Client: The target is the protein-export chaperone SecB from Yersiniaceae: MEFDLIDIEVKSLHLTKETQAKDKKPQYQLNLQSTMDFNKHDSRSFRLNVSTVMTGNNGFDLQVEQIFYFIFKKDVTLEKAQEIILAASTESIIYPYVRTYIVNLLTMSGFPQVHIPLMLFNK

The starting nanobody, numbered sequentially along its chain, is: QVQLQESGGGLVQAGGSLRLSCAASGRTGSFKRMGWFRQAPGKEREFVTAINTEINFINYADSVKGRFTISRDNAKNTAYLQMNSLKPEDTAVYYCAGRESSDGSSPLDMDYWGQGTQVTVSS

Predicted complex (target, then binder):
Amino acid sequence: MEFDLIDIEVKSLHLTKETQAKDKKPQYQLNLQSTMDFNKHDSRSFRLNVSTVMTGNNGFDLQVEQIFYFIFKKDVTLEKAQEIILAASTESIIYPYVRTYIVNLLTMSGFPQVHIPLMLFNK
Amino acid sequence: QVQLQESGGGLVQAGGSLRLSCAASGRTGSFKRMGWFRQAPGKEREFVTAINTEINFINYADSVKGRFTISRDNAKNTAYLQMNSLKPEDTAVYYCAGRESSDGSSPLDMDYWGQGTQVTVSS
């Protein structure tokens, strides 16, 4: 791995309960996106801003913004940095942390039984 | 035989918007990744965005973050690219791409490519 994860921050969290139709089977939609932020003052550091939006047909909307802080093991140019990050498939690093956070948050908020898929990551 | 067909390209003024579509046909399984790449004249093909369809995880190239949005129709293996705040630098042939296998791939790993659709942004 050409970089290390050094910290995770929850920047914002919005959870809203919604009134929903009664006895429909539970469904939800989960969408994650990741964008890169490069530090112009330190060419070794970068962060991934991870935005998660989740809605359920039985009662909630969830929006979470998290920041994942990384450091390259050596100096890289901006062009090479993006290529390295994409090739490493950082979703395999990020997804388990995001999934665990959301499952725990929803369980503590009265929404047990929300299933977010596990994913096997092989390289 | 698997085929990808792009549509929605054209000429637009800077600051404008376009929406590209990518329809898959002849497919026997669902794509595990779908994405968009582009190639400007005299340049190498570059990554724009991709979605991991198993977990709905999206990556964007730094050059398009905040301006472009990938989406898909879960039922149809159709991908869309909404392009807003277009700049002359976005002028390129845009290619849809897909991958059927989930075997440890990254957003850059694509097996099937469309023919491309021209996007031209005038200043």

Consultant: All structures and changes in binding here are predicted, not measured.

Client: Does the first step, threonine in place of the binder's Ile55 in CDR2, leave binding better or worse?

Consultant: Much worse, by prediction. Isoleucine rests against the target's Tyr95 and Met119, while the smaller, polar threonine meets Leu120 instead. Despite new hydrogen bonds elsewhere, the binder's Asn56 loses its bonds to the target's Leu30 and Leu32, so the loop may be less well anchored.

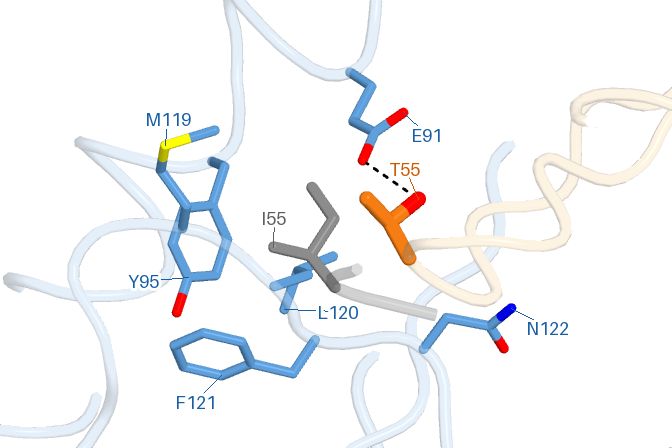
Threonine in place of Ile55 near the target's Tyr95, Met119 and Leu120, with the old side chain gray, the new one orange and target residues blue. These views use one predicted model apiece and draw its polar contacts as dashes; the text follows the consensus of the predictions, so the two can differ.

Client: Is leucine in place of Phe31 in CDR1, with aspartate in place of Glu54 in CDR2 and glycine in place of Ser106 in CDR3, a gain-of-binding variant?

Consultant: No, the predicted loss is large, and no reliable pose emerges. Beforehand, Phe31 has no consistent target contact, Glu54 grazes the target's Met119, and Ser106 lies against its Ala87 and Ser89. The three effects cannot be separated.

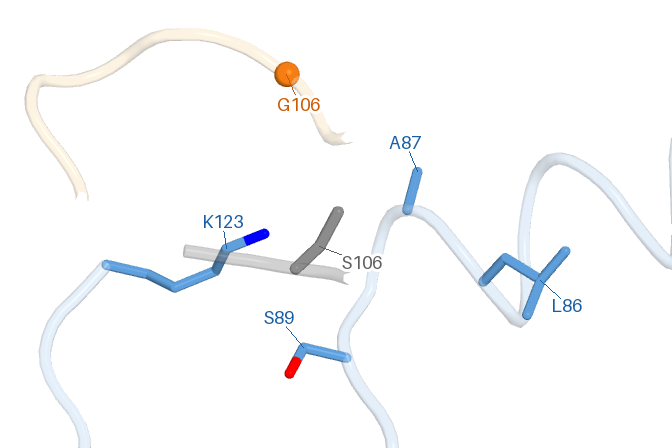
Glycine in place of Ser106, overlaid on the earlier pose near the target's Leu86, Ala87 and Ser89.

Client: Does tyrosine in place of Phe57 and glycine in place of Ile58 in CDR2, with lysine in place of Leu108 in CDR3, enhance binding?

Consultant: Yes, predicted binding improves, and this becomes the running best. The pose shifts. Tyrosine keeps the ring's contacts with the target's Leu32, Ser34, Glu91 and Ile94, adds Gln33, and hydrogen-bonds to Ser34 and Thr90. Glycine preserves the backbone pairing with the target strand at Leu32 and Ser34. Lysine trades contact with the target's Leu86 and Ala87 for a salt bridge to helical Glu83. The new polar bonds plausibly help, but the credit belongs to the set.

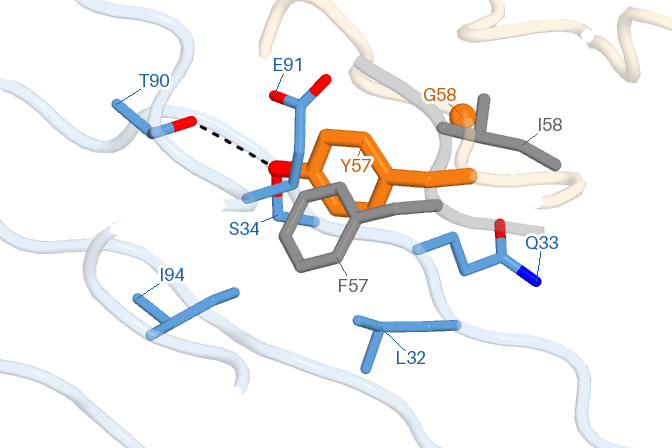
Tyrosine in place of Phe57 and glycine in place of Ile58, beside the target's Leu32, Ser34 and Thr90.

Client: Will the target be bound less tightly with proline in place of Ile55?

Consultant: Yes, far less tightly in the prediction, with no dependable pose. Isoleucine now sits against the target's Glu91, Met119 and Phe121. Proline restricts the backbone and lacks an amide hydrogen, which may distort CDR2.

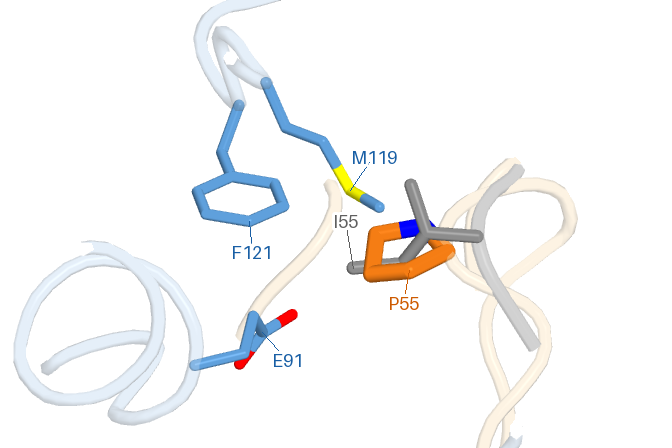
Proline in place of Ile55, overlaid on the earlier pose near the target's Glu91, Met119 and Phe121.

Client: How does phenylalanine in place of Tyr57, isoleucine in place of Gly58 and glycine in place of Ser105 in CDR3 rank against the running best?

Consultant: Far below it in predicted binding. The pose moves, and phenylalanine, lacking the hydroxyl, loses the bonds to the target's Ser34 and Thr90. Isoleucine keeps the strand pairing and touches Gln33. The backbone at binder position 105 bonds to the target's Ser89 instead of Leu86, and Lys108 loses its salt bridge. Any of these changes could contribute.

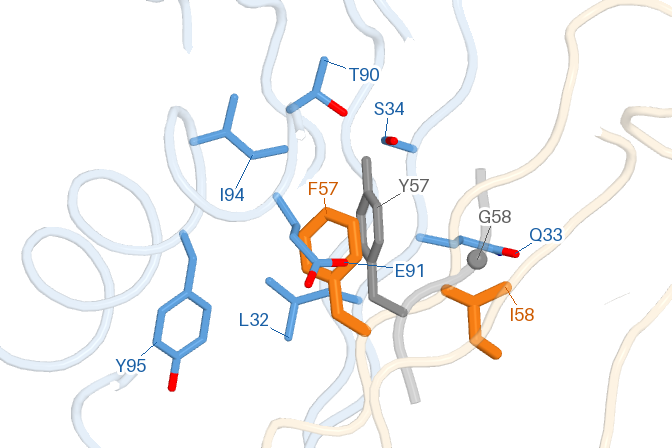
Phenylalanine in place of Tyr57 and isoleucine in place of Gly58, beside the target's Gln33, Ser34 and Thr90.

Client: Tell me whether leucine in place of Ile55 makes binding better or worse.

Consultant: The prediction is much worse, and the binder cannot be placed with confidence. Leucine is just as hydrophobic but branches farther from the backbone, so shape probably matters beside the target's Glu91, Met119 and Phe121.

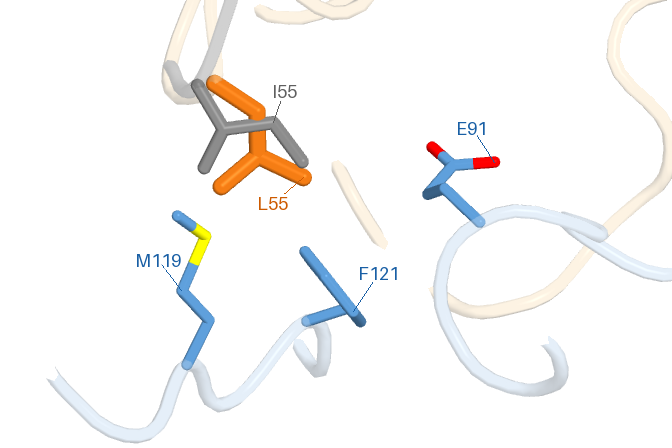
Leucine in place of Ile55, overlaid on the earlier pose near the target's Glu91, Met119 and Phe121.

Client: Should glycine in place of Tyr57 count as a gain of binding?

Consultant: No, it is expected to lose heavily, leaving no trustworthy pose. This lone substitution removes a ring that spans the target's strand and helix, along with its hydrogen bonds. That suggests Tyr57 is a central anchor.

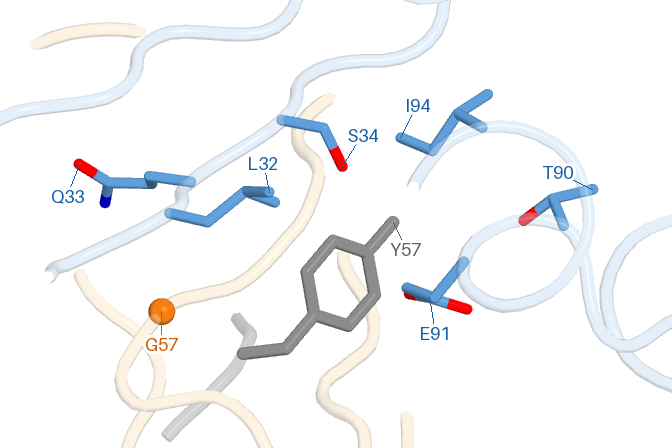
Glycine in place of Tyr57, near the target's Leu32, Ser34, Thr90 and Ile94.

Client: Is binding enhanced by glutamate in place of Ile55, leucine in place of Gly58 and phenylalanine in place of Ser106?

Consultant: No, predicted binding falls sharply and the pose is unresolved. Glutamate could repel the target's Glu91. The other two add bulk where Gly58 pairs with the target strand and Ser106 only brushes the target's Glu83 and Leu86. No single cause is isolated.

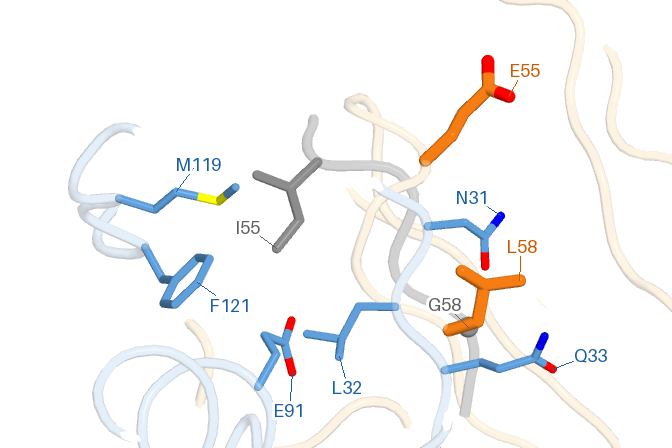
Leucine in place of Gly58 and glutamate in place of Ile55, overlaid on the earlier pose near the target's Leu32, Gln33 and Glu91.

Client: Will threonine in place of Ile55, made on the current running best, loosen binding?

Consultant: No, it is predicted to tighten it, giving a new running best. Threonine gives up the target's Met119 and Phe121 but keeps contact with Glu91 and hydrogen-bonds to it. The binder's Asn59 also reaches the target's Met36. This same substitution fares badly in the starting design, so its value apparently depends on the neighboring residues and the shifted pose.

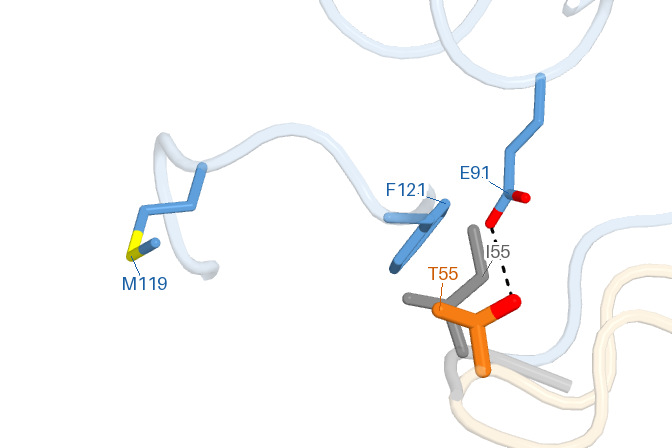
Threonine in place of Ile55, near the target's Glu91, Met119 and Phe121.

Client: Where does leucine in place of Thr55, with phenylalanine in place of Gly58 and methionine in place of Ser106, rank?

Consultant: Far below the running best, as computed, and without a credible pose. Leucine cannot make threonine's hydrogen bond to the target's Glu91, and the others put large side chains by the target's strand and Leu86. Leucine at 55 is already poor alone, so this says little about the other two.

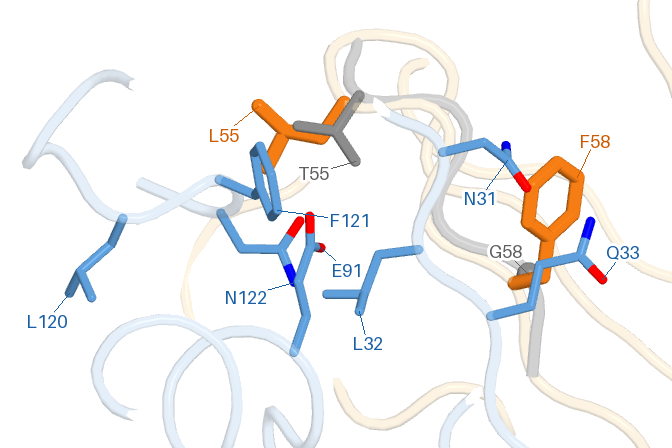
Leucine in place of Thr55 and phenylalanine in place of Gly58, overlaid on the earlier pose near the target's Leu32, Gln33 and Glu91.

Client: Is binding better or worse with only glycine in place of Ser106?

Consultant: Better, by prediction, and it is carried forward as the running best. Contact with the target's Leu86 fades, and Thr55 loses its bond to Glu91. However, the binder's Arg33 gains a hydrogen bond to the target's Ser89, while Lys108 and Asp109 settle against Glu83 and Ala87. Glycine's flexibility may let CDR3 fit the helix more closely, a benefit hidden in the earlier triple substitution.

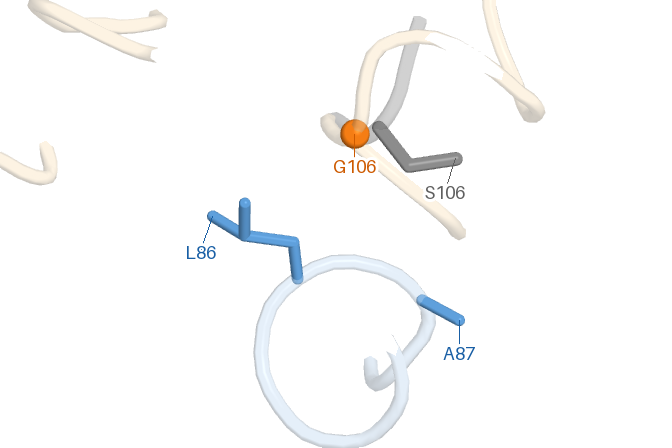
Glycine in place of Ser106, near the target's Leu86 and Ala87.

Client: Is arginine in place of Pro107 in CDR3 a gain-of-binding substitution?

Consultant: No, it brings a large predicted loss. Proline only skims the target's Leu86, and arginine only skims Ala87. Yet the binder's Ser105 loses its backbone bond to Leu86, and Asp109 leaves Ala87. Proline probably serves to hold the loop's shape.

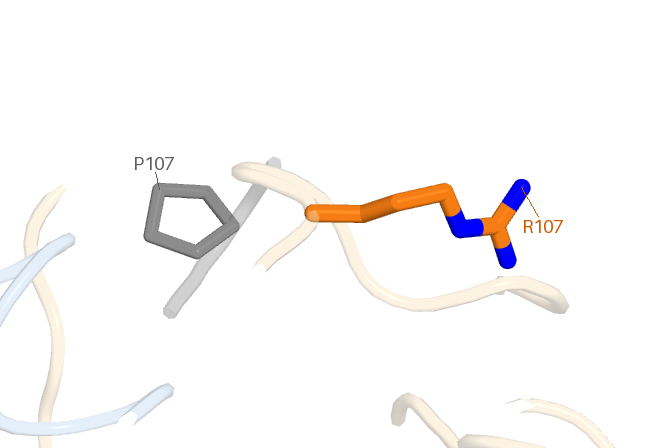
Arginine in place of Pro107, with the old binder overlaid on the new pose and no target residue close enough to draw.

Client: Does isoleucine in place of Thr55 enhance binding?

Consultant: No, it reduces predicted binding. Threonine by now rests against the target's Leu120, whereas isoleucine meets Glu91, and the binder's Asn59 and Asp109 lose their contacts with Met36 and Ala87. Threonine is preferred even without its bond to Glu91, so overall fit may matter more than that bond.

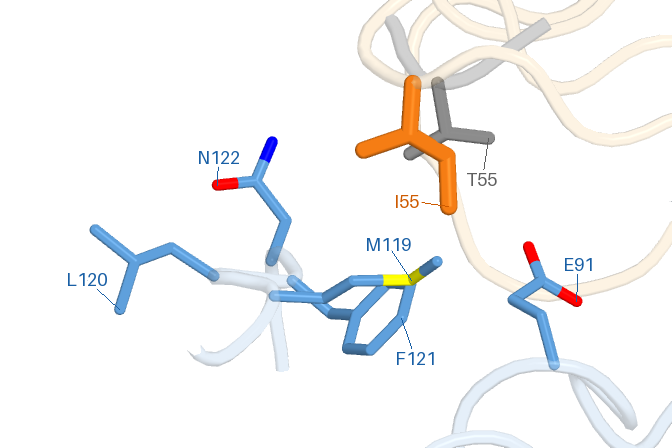
Isoleucine in place of Thr55, near the target's Glu91 and Leu120.

Client: Will the target be held less tightly with glutamate in place of Thr55?

Consultant: Yes, much less tightly in the model, which finds no reliable pose. A long, negative side chain probably suits neither the target's hydrophobic Leu120 nor its acidic Glu91.

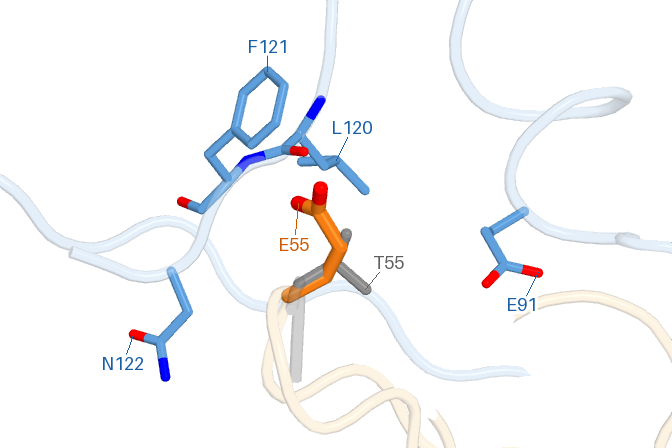
Glutamate in place of Thr55, overlaid on the earlier pose near the target's Glu91 and Leu120.

Client: How does glycine in place of the binder's Arg33 in CDR1 rank?

Consultant: Far below the running best in predicted binding, with the pose left uncertain. Glycine can make neither arginine's salt bridge to the target's Glu91 nor its hydrogen bond to Ser89, which suggests these help secure the binder.

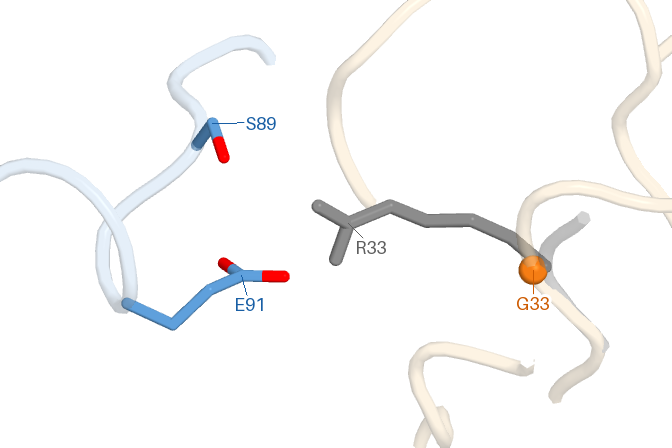
Glycine in place of Arg33, overlaid on the earlier pose near the target's Ser89 and Glu91.

Client: Tell me whether tyrosine in place of Glu54, threonine in place of Gly106 and proline in place of Asp109 leave binding better or worse.

Consultant: Much worse, as modelled. Tyrosine meets the target's Phe121, but the backbone bond to Asn122 goes. Threonine makes no lasting contact, and proline touches the target's Leu86 instead of Ala87. The binder's Gly58 and Ser105 also lose backbone bonds to Leu32 and Leu86. The new nonpolar contacts seem not to compensate, though no one substitution can be blamed.

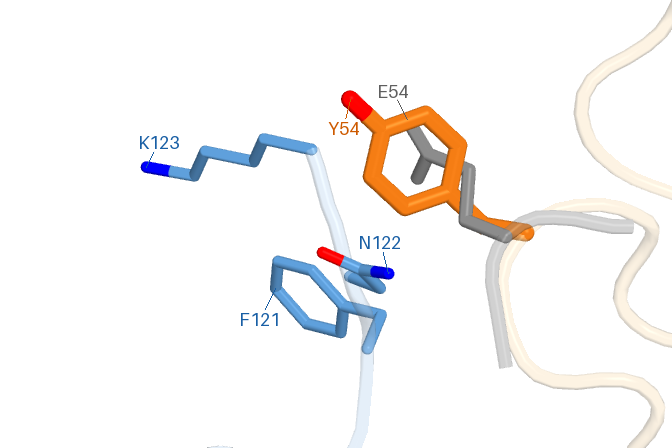
Tyrosine in place of Glu54, near the target's Phe121, Asn122 and Lys123.

Client: Which design is best overall?

Consultant: The one carrying Thr55, Tyr57, Gly58, Gly106 and Lys108. It is predicted to bind far better than the start, with a confidently modelled interface: QVQLQESGGGLVQAGGSLRLSCAASGRTGSFKRMGWFRQAPGKEREFVTAINTETNYGNYADSVKGRFTISRDNAKNTAYLQMNSLKPEDTAVYYCAGRESSDGSGPKDMDYWGQGTQVTVSS

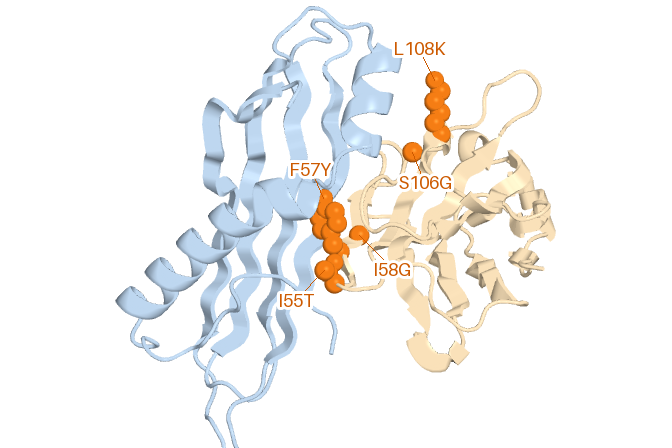
The whole final complex, with the target pale blue, the binder pale orange and side chains that differ from the start as orange spheres.

Client: What does this target want from a binder?

Consultant: The predictions favor backbone pairing between binder residues 58 to 60 and the target strand from Leu32 to Met36, with an aromatic anchor at 57, seemingly best as tyrosine bonding to Ser34 and Thr90. They favor positive side chains facing the target's helical glutamates, Arg33 at Glu91 and Lys108 at Glu83, although Lys108 and Gly58 are only introduced as part of a set. In this pose, position 55 suits small, branched threonine, and CDR3 suits flexible Gly106 beside rigid Pro107, with backbone bonds to the target's Leu86 and Ala87.

They argue against proline, leucine or glutamate at 55, against removing the side chains of Arg33 or Tyr57, and against arginine at 107. Added bulk at 58 or 106 also looks unfavorable, but that evidence comes only from combined substitutions.